# Tuning an antibody against a ThiamineS protein

A phenylalanine sits in the tail of our target, just before two closing glycines and an alanine, and both chains of our antibody gather around it. The target is a ThiamineS protein from Actinomycetes.

Target sequence: MASDPGENRSSATPVTVRFWAAARAAAGVTEAGVSAATVGEARAELVRRIPDLEPLLPLCSVLVDGVRADVDHPLTPGSVIEVLPPFAGG

Starting antibody Fv: VH: EVQLVESGPGLVQPSQSLSITCTVSGFSLSSYNVHWVRQSPGKGLEWLGVIIPGSFTTYNAAFISRLSITKDNSKSQVFFKMNSLQPNDTAVYYCDRMDEETEGFAYWGQGTLVTVSA VL: DVLMTQSPLSLPVSLGDQASISCRSSQTVFKSDGDTMLEWYLQKPGQSPKLLIYKASNRAYGVPDRFSGSGSGTDFTLKISRVEAEDLGVYYCFQQDPDTLTFGGGTKLEIK

Computed backbone of the complex, before any changes:
Amino acid sequence: MASDPGENRSSATPVTVRFWAAARAAAGVTEAGVSAATVGEARAELVRRIPDLEPLLPLCSVLVDGVRADVDHPLTPGSVIEVLPPFAGG
Amino acid sequence: EVQLVESGPGLVQPSQSLSITCTVSGFSLSSYNVHWVRQSPGKGLEWLGVIIPGSFTTYNAAFISRLSITKDNSKSQVFFKMNSLQPNDTAVYYCDRMDEETEGFAYWGQGTLVTVSA
Amino acid sequence: DVLMTQSPLSLPVSLGDQASISCRSSQTVFKSDGDTMLEWYLQKPGQSPKLLIYKASNRAYGVPDRFSGSGSGTDFTLKISRVEAEDLGVYYCFQQDPDTLTFGGGTKLEIK
């Protein structure tokens, strides 16, 4: 549940986060379920749940249903977020 | 100018470990990934693994049980260690960097030949 | 794993001929934000491989326009419109996703 007094939102929308390469190793799983309204919220919840991701996620790009996305990108039910370390570096 | 230079032992005995140092210049290891690739008569070009900023690594599944890649950012060096070498590990070993725009291997070291005696 | 199969293994040509090299992937090549992550490299004798084509069809810096890449999905082609002596060597296709980076077995271009 979001507890920010300035926002009134539901986060009952489950999405799947798929981790690639070093992100998968840091996460310890191939996929994780997260309830979030935006990429940024999903990312914050992932870091809270899996602290080893914190130094890595800023290096990664994020795809939502195959399209590159920023932290404000909205999520819909059944969205798939892919977390990819950069090919060249970061 | 981006450069990568491999330095390895040349000859390794069977069952021993291989250590290769990649010394880089023209870029920072705190900002760029470094990959390792080898080339052998039997298997051609094979990607072995990568180390990224923060020292996170990903390895080719075929090598993960015996390969370790580390680095020292302050020395501009990446260290490749592979255990339990056999004659079919004889190859030229490269360290490589990708280009940000192309996302391809634009920068290759000259390679270092490692021979595992029979 | 992703397997990359090239044909032919050896391609003898005369100078000025067109050459065509095929690369087939065992599965659809990864797309990153719309870009197909498929590359071609040329390794001349005694040298390290050099990037020739990236993202299936883009020429790397300094690569002459007689080189062109095409294809999508699982089937890719490199064409050389007029082979020159400096084009001798082994051509490799290469695919990548964040987990799996695979070179093809190579095609040797020989001038006869």
């Amino acid at each position: 549940m979001a507890s920010d007094p300035g926002e009134n939102r539901s986060s009952a929308t489950p999405v799947t986060v798929r981790f690639w390469a070093a992100a998968r190793a840091a996460a310890g799983v191939t996929e994780a379920g997260v309830s979030a309204a935006t990429v940024g919220e999903a990312r914050a919840e992932l870091v809270r749940r899996i602290p080893d991701l914190e130094p890595l996620l800023p290096l990664c790009s994020v795809l939502v249903d195959g399209v590159r996305a920023d932290v404000d990108h909205p999520l819909t039910p059944g969205s798939v977020i892919e977390v990819l370390p950069p090919f060249a570096g970061g | 100018e981006v450069q990568l230079v491999e330095s390895g032992p040349g000859l390794v005995q069977p069952s021993q470990s291989l250590s290769i140092t990649c010394t880089v210049s023209g870029f920072s290891l705190s900002s760029y990934n470094v990959h390792w690739v080898r080339q052998s008569p039997g298997k051609g070009l094979e990607w072995l693994g990568v180390i990224i900023p923060g020292s996170f690594t990903t390895y080719n599944a075929a090598f993960i049980s015996r390969l370790s890649i580390t680095k020292d950012n302050s020395k501009s060096q990446v260290f490749f260690k592979m255990n339990s070498l056999q004659p079919n590990d004889t190859a030229v070993y490269y360290c490589d960097r990708m280009d940000e725009e192309t996302e391809g291997f634009a920068y290759w070291g000259q390679g270092t030949l490692v021979t595992v005696s029979a | 794993d992703v397997l990359m199969t090239q044909s032919p293994l050896s391609l003898p040509v005369s100078l000025g001929d067109q050459a065509s090299i095929s690369c087939r992937s065992s599965q659809t090549v990864f797309k990153s934000d719309g870009d197909t992550m498929l590359e071609w490299y040329l390794q001349k004798p005694g040298q390290s491989p050099k990037l020739l084509i990236y993202k299936a069809s883009n020429r790397a810096y300094g690569v002459p326009d007689r080189f062109s890449g095409s294809g999508s999905g699982t089937d890719f082609t490199l064409k050389i419109s007029r082979v020159e002596a400096e084009d001798l060597g082994v051509y490799y296709c290469f695919q990548q996703d964040p987990d799996t980076l695979t070179f093809g077995g190579g095609t040797k271009l020989e001038i006869k």

Every structure here is computed, and every effect on binding is judged from those models, not measured. H: and L: mark the heavy and light chains, each numbered sequentially, while target residues, like that phenylalanine, F87, carry no prefix. Each round tests one swap against the parent, our best design so far.

## 1. Light chain position 31

We begin in CDR-L1 with K to E at position L:31, where the lysine has no steady contact with the target. The variant ranks higher and becomes the parent. Glutamate finds no steady partner either, so the contacts leave this gain unexplained.

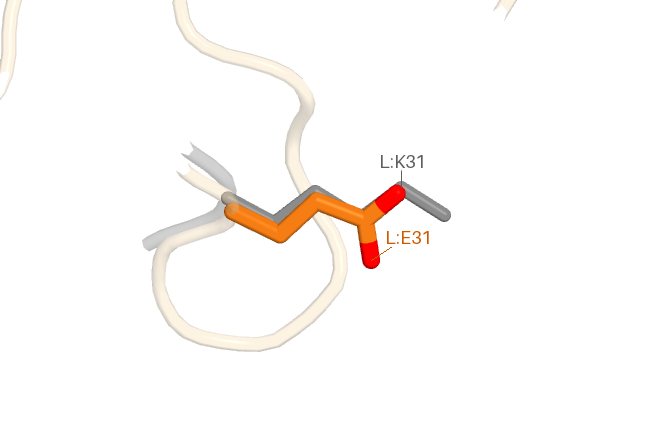
K to E at L:31, with the old side chain gray and the new one orange; target residues, blue in these close-ups, are too distant to appear. Here and below, any dashes link polar atoms that lie close in one sampled model; a bond that most other predictions lack is treated as absent in the text.

## 2. Heavy chain position 58

Now take T to H at position H:58, in CDR-H2. The threonine rests against A21 and hydrogen-bonds to the backbone of A22. This design ranks lower. Histidine touches both alanines without that bond, while H:F56 leaves L59 and L:F30 leaves W20. The larger ring probably nudges the interface out of register.

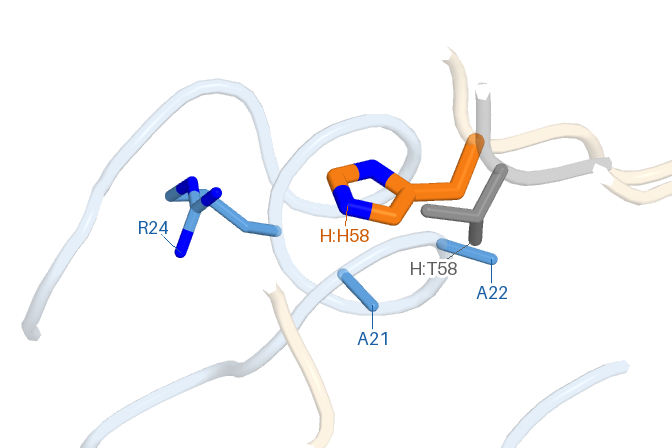
T to H at L59's neighboring site residues A21, A22 and R24, shown for position H:58.

## 3. Light chain position 30

L:F30, in CDR-L1, lies against W20, L84 and F87, and we try F to W at position L:30. The swap is predicted to be severely damaging. Tryptophan keeps only W20, and H:E103 also loses F87. This hydrophobic cluster seems to suit a single ring better than a double one.

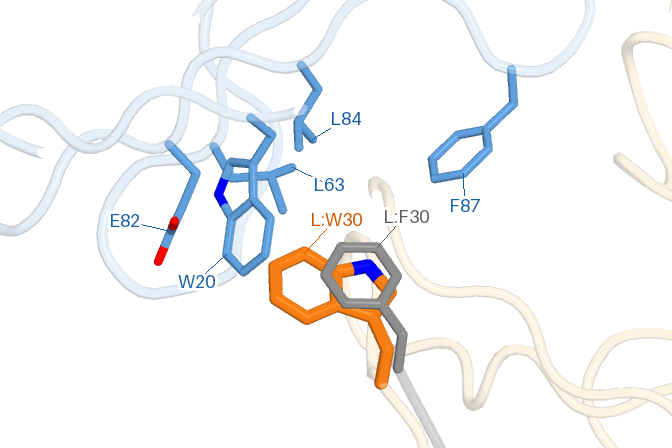
F to W at L:30, with W20, L63, E82, L84 and F87.

## 4. Heavy chain position 52

Next comes I to F at position H:52, a CDR-H2 residue that only grazes L56, P85 and P86. The variant ranks far lower. No reliable pose emerges, so we can only infer that this spot lacks room for a rigid ring.

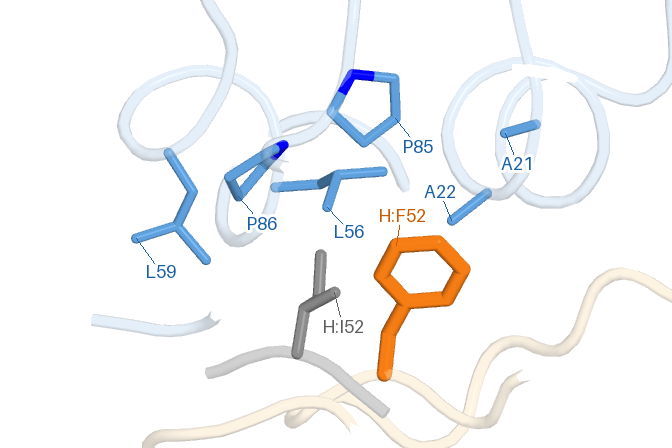
I to F at H:52, with A21, A22, L56, L59, P85 and P86.

## 5. Light chain position 96

In CDR-L3, a glutamine leans on F87, and the swap is Q to R at position L:96. Here the prediction is heavily damaging. Arginine still reaches F87, but H:E103, L:F30 and L:M37 all lose it. The longer, charged side chain apparently disrupts the pocket around that ring.

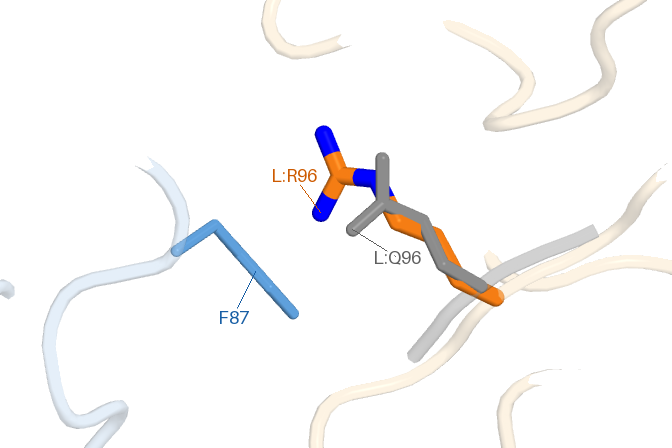
Q to R at L:96, beside F87.

## 6. Heavy chain position 56

Back in CDR-H2, we try F to Y at position H:56. The parent's phenylalanine covers the helical residues P55, L56 and L59. Tyrosine is predicted to be advantageous, and we carry it forward. It holds both leucines and trades P55 for A22, although H:T58 gives up its hydrogen bond to A22. The ring may simply sit better; no hydrogen bond appears for the added hydroxyl.

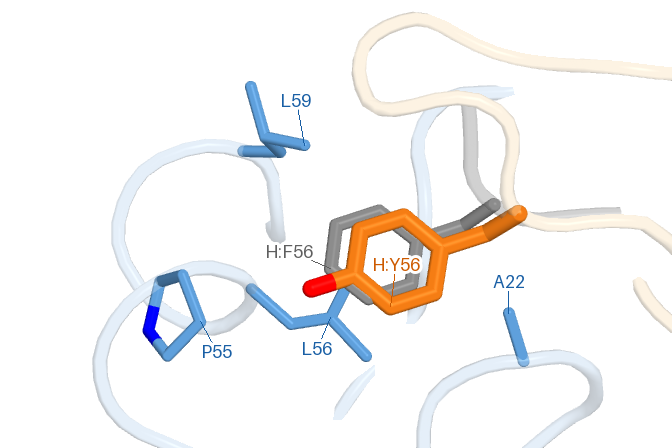
F to Y at H:56, with A22, P55, L56 and L59.

## 7. Heavy chain position 33

Consider N to L at position H:33, in CDR-H1. The asparagine hydrogen-bonds to the backbones of P86 and F87, and it touches A88 and pairs with it backbone to backbone. The design ranks much lower. Leucine touches the same residues, but the hydrogen bonds vanish. An exposed stretch of backbone likely needs a polar partner.

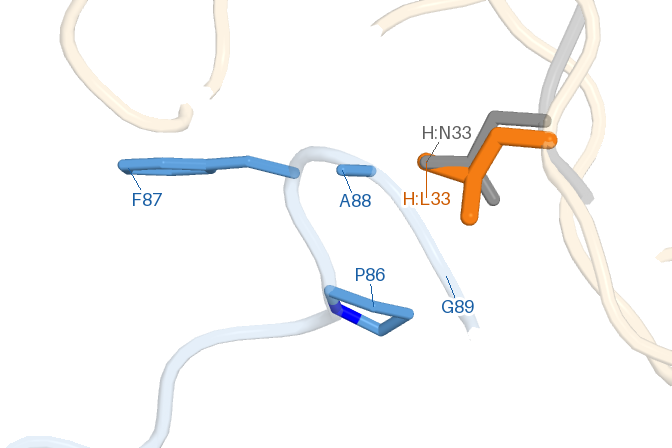
N to L at H:33, with P86, F87, A88 and G89.

## 8. Heavy chain position 98

The methionine at the base of CDR-H3 contacts F87 and A88, and this round is M to W at position H:98. The swap is predicted to be very damaging. The model cannot settle on a trustworthy pose, perhaps because the indole is too broad to fit beside the tail.

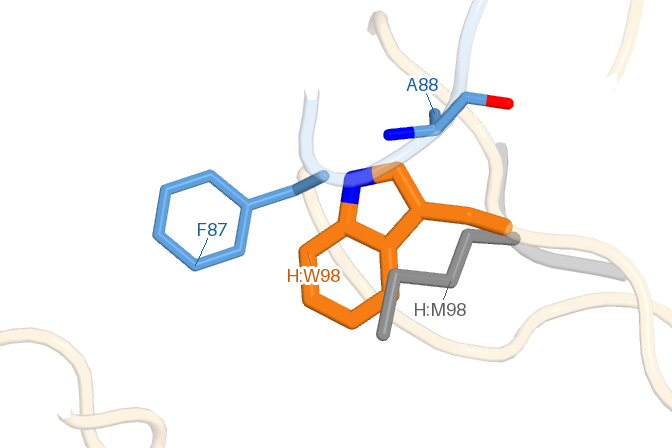
M to W at H:98, with the variant laid onto the parent's pose near F87 and A88.

## 9. Light chain position 97

We turn to D to T at position L:97, where a CDR-L3 aspartate rests on W20. Threonine is predicted to be tolerated, ranking about level, so the parent stays. The W20 contact survives, suggesting that it does not depend on negative charge.

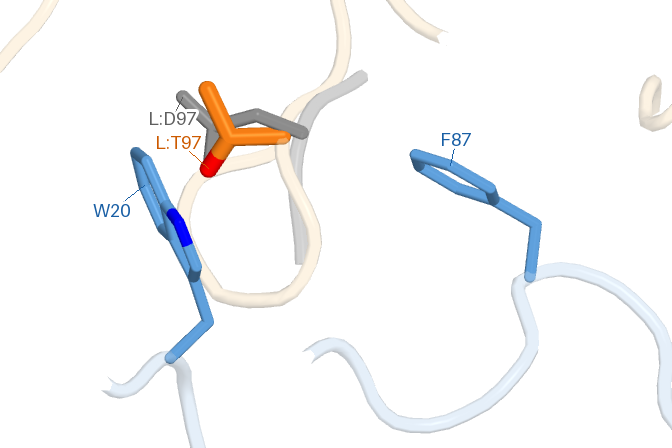
D to T at L:97, with W20 and F87.

## 10. Light chain position 32

L:S32, in CDR-L1, just brushes L63, R68 and F87. With S to N at position L:32, the design ranks higher, and we have a new parent. Asparagine now sits against F87. Its modest extra reach plausibly fills a gap at the pocket's edge.

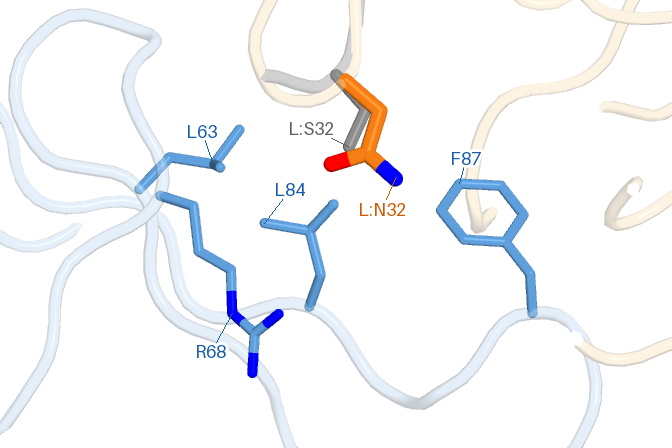
S to N at L:32, with L63, R68, L84 and F87.

## 11. Light chain position 33

Next door, we try D to W at position L:33. The aspartate touches R68, hydrogen-bonds to its backbone, and makes a backbone-to-backbone bond with G66. This swap is predicted to be strongly damaging. Tryptophan keeps the R68 contact but neither bond, and contacts with W20, A21 and A22 slip elsewhere. A small polar anchor seems better suited to this target loop.

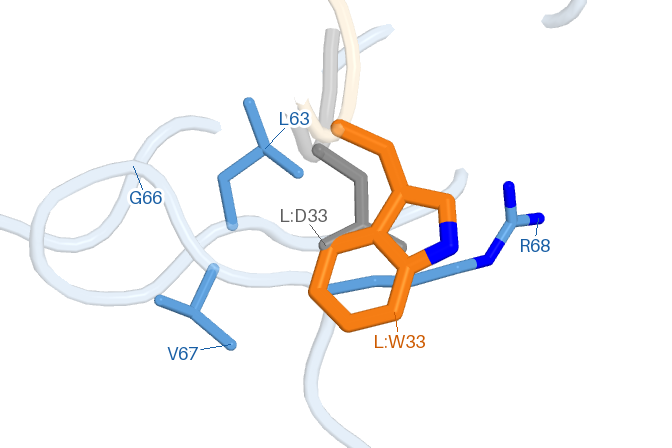
D to W at L:33, with L63, G66, V67 and R68.

## 12. Light chain position 97

We revisit the aspartate on W20, with D to H at position L:97. The variant falls far below the parent. Histidine still meets W20, but L:F30 loses that residue and L:D99 loses its packing against A21. Since threonine is tolerated, bulk is a likelier cause than the missing charge.

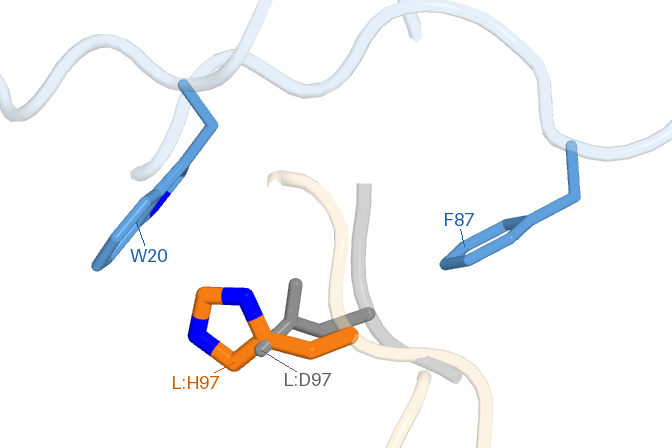
D to H at L:97, with W20 and F87.

## 13. Heavy chain position 98

Now comes M to K at position H:98, replacing the methionine against F87 and A88. The ranking hardly moves, and we keep the parent. Lysine retains A88 but lets go of F87. Set beside tryptophan, this suggests that a slender, flexible shape matters most here.

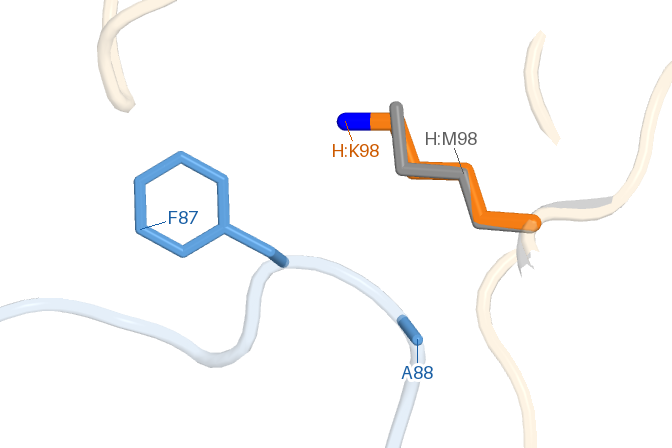
M to K at H:98, with F87 and A88.

## 14. Heavy chain position 52

In the current parent, H:I52 lightly touches A22, L56, P85 and P86, and the swap is I to E at position H:52. The design ranks far lower. Glutamate only skims A21 and A22, while H:N33 loses its bond to P86, H:P53 leaves L59 and H:Y56 leaves L56. This nonpolar spot appears to accept charge as poorly as it accepts a ring.

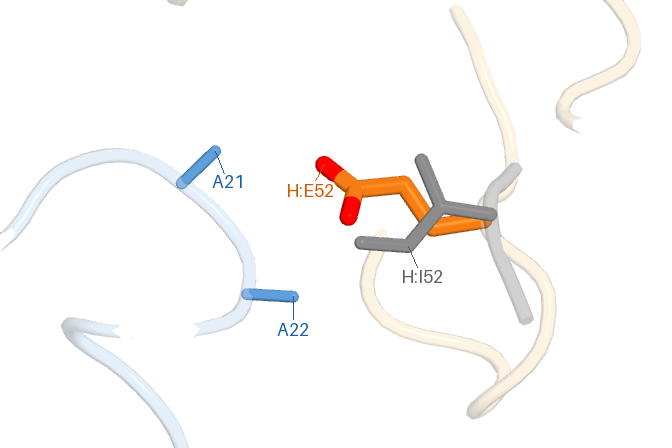
I to E at H:52, with the old binder laid onto the new pose near A21 and A22.

## 15. Heavy chain position 56

Our tyrosine spans A22, L56 and L59, and we test Y to I at position H:56. The predicted effect is severely damaging. Isoleucine reaches only L56, presumably being too short to cover the patch.

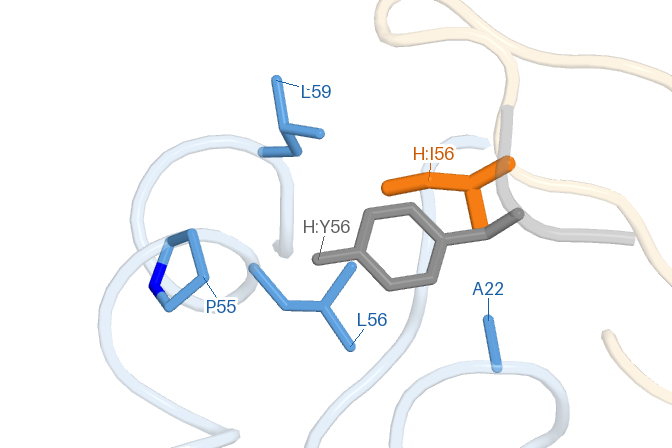
Y to I at H:56, with A22, P55, L56 and L59.

## 16. Heavy chain position 33

N to L at position H:33 returns, now in a parent carrying L:N32, with the asparagine still bonded to P86, F87 and A88. Again the variant ranks much lower. Leucine packs without hydrogen bonds, and fresh contacts from H:Y32 and H:E100 to the terminal glycines apparently cannot compensate.

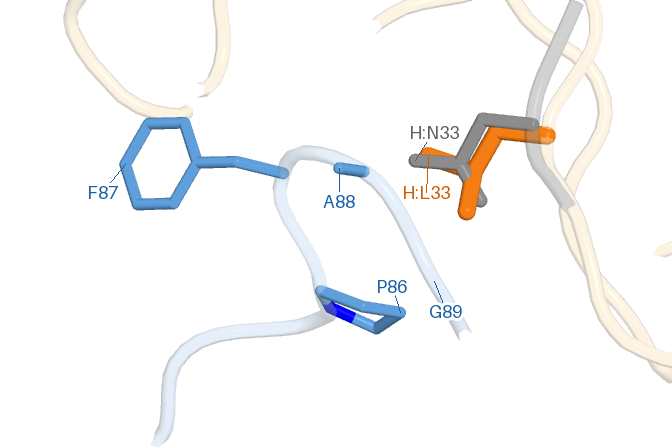
N to L at H:33, with P86, F87, A88 and G89.

## 17. Heavy chain position 56

Here we try Y to L at position H:56, where the ring lies on A22, L56 and L59. Leucine is predicted to be highly damaging. It keeps A22 and L56 but misses L59. Both aliphatic replacements lose that residue, which points to a need for aromatic reach.

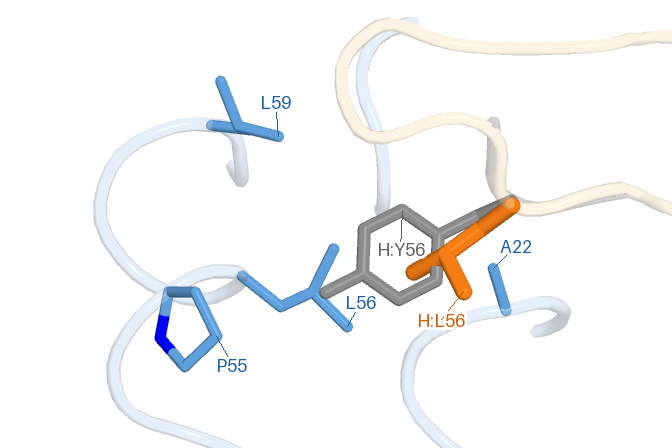
Y to L at H:56, with A22, P55, L56 and L59.

## What this target wants

The best design combines K to E at position L:31, F to Y at position H:56 and S to N at position L:32. It ranks far higher than the start, with a confidently predicted interface.

Final sequences: VH: EVQLVESGPGLVQPSQSLSITCTVSGFSLSSYNVHWVRQSPGKGLEWLGVIIPGSYTTYNAAFISRLSITKDNSKSQVFFKMNSLQPNDTAVYYCDRMDEETEGFAYWGQGTLVTVSA VL: DVLMTQSPLSLPVSLGDQASISCRSSQTVFENDGDTMLEWYLQKPGQSPKLLIYKASNRAYGVPDRFSGSGSGTDFTLKISRVEAEDLGVYYCFQQDPDTLTFGGGTKLEIK

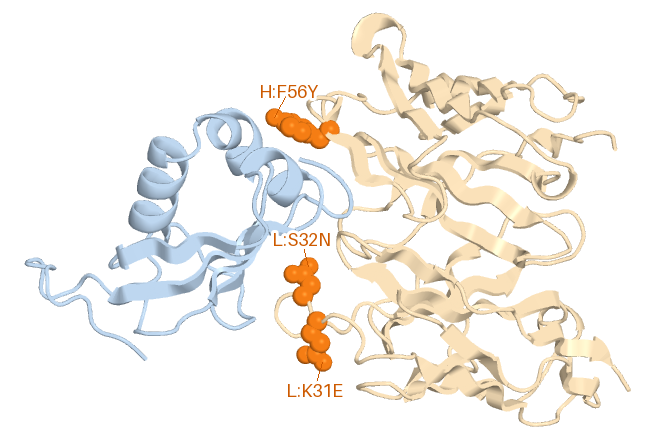
The final complex, with the target pale blue, the antibody pale orange and the changed side chains as orange spheres.

The predictions favor a close-fitting pocket around F87, lined by L:F30, L:N32, L:M37, L:Q96, L:P98, H:M98 and H:E103, with L:F30 and L:P98 also covering W20 and L84. They favor small polar side chains facing exposed backbone: H:N33 along the tail and L:D33 at R68. L:D99, never swapped, adds a salt bridge to R24. The helical patch prefers an aromatic at H:56, tyrosine above phenylalanine, with isoleucine at H:52 and threonine at H:58 nearby.

There is some latitude for a compact residue at L:97 and a flexible one at H:98, and glutamate is favored at L:31 for reasons unseen. What the models disfavor is added bulk at the crowded positions, charge at H:52, arginine at L:96, and trading backbone hydrogen bonds for hydrophobic contact.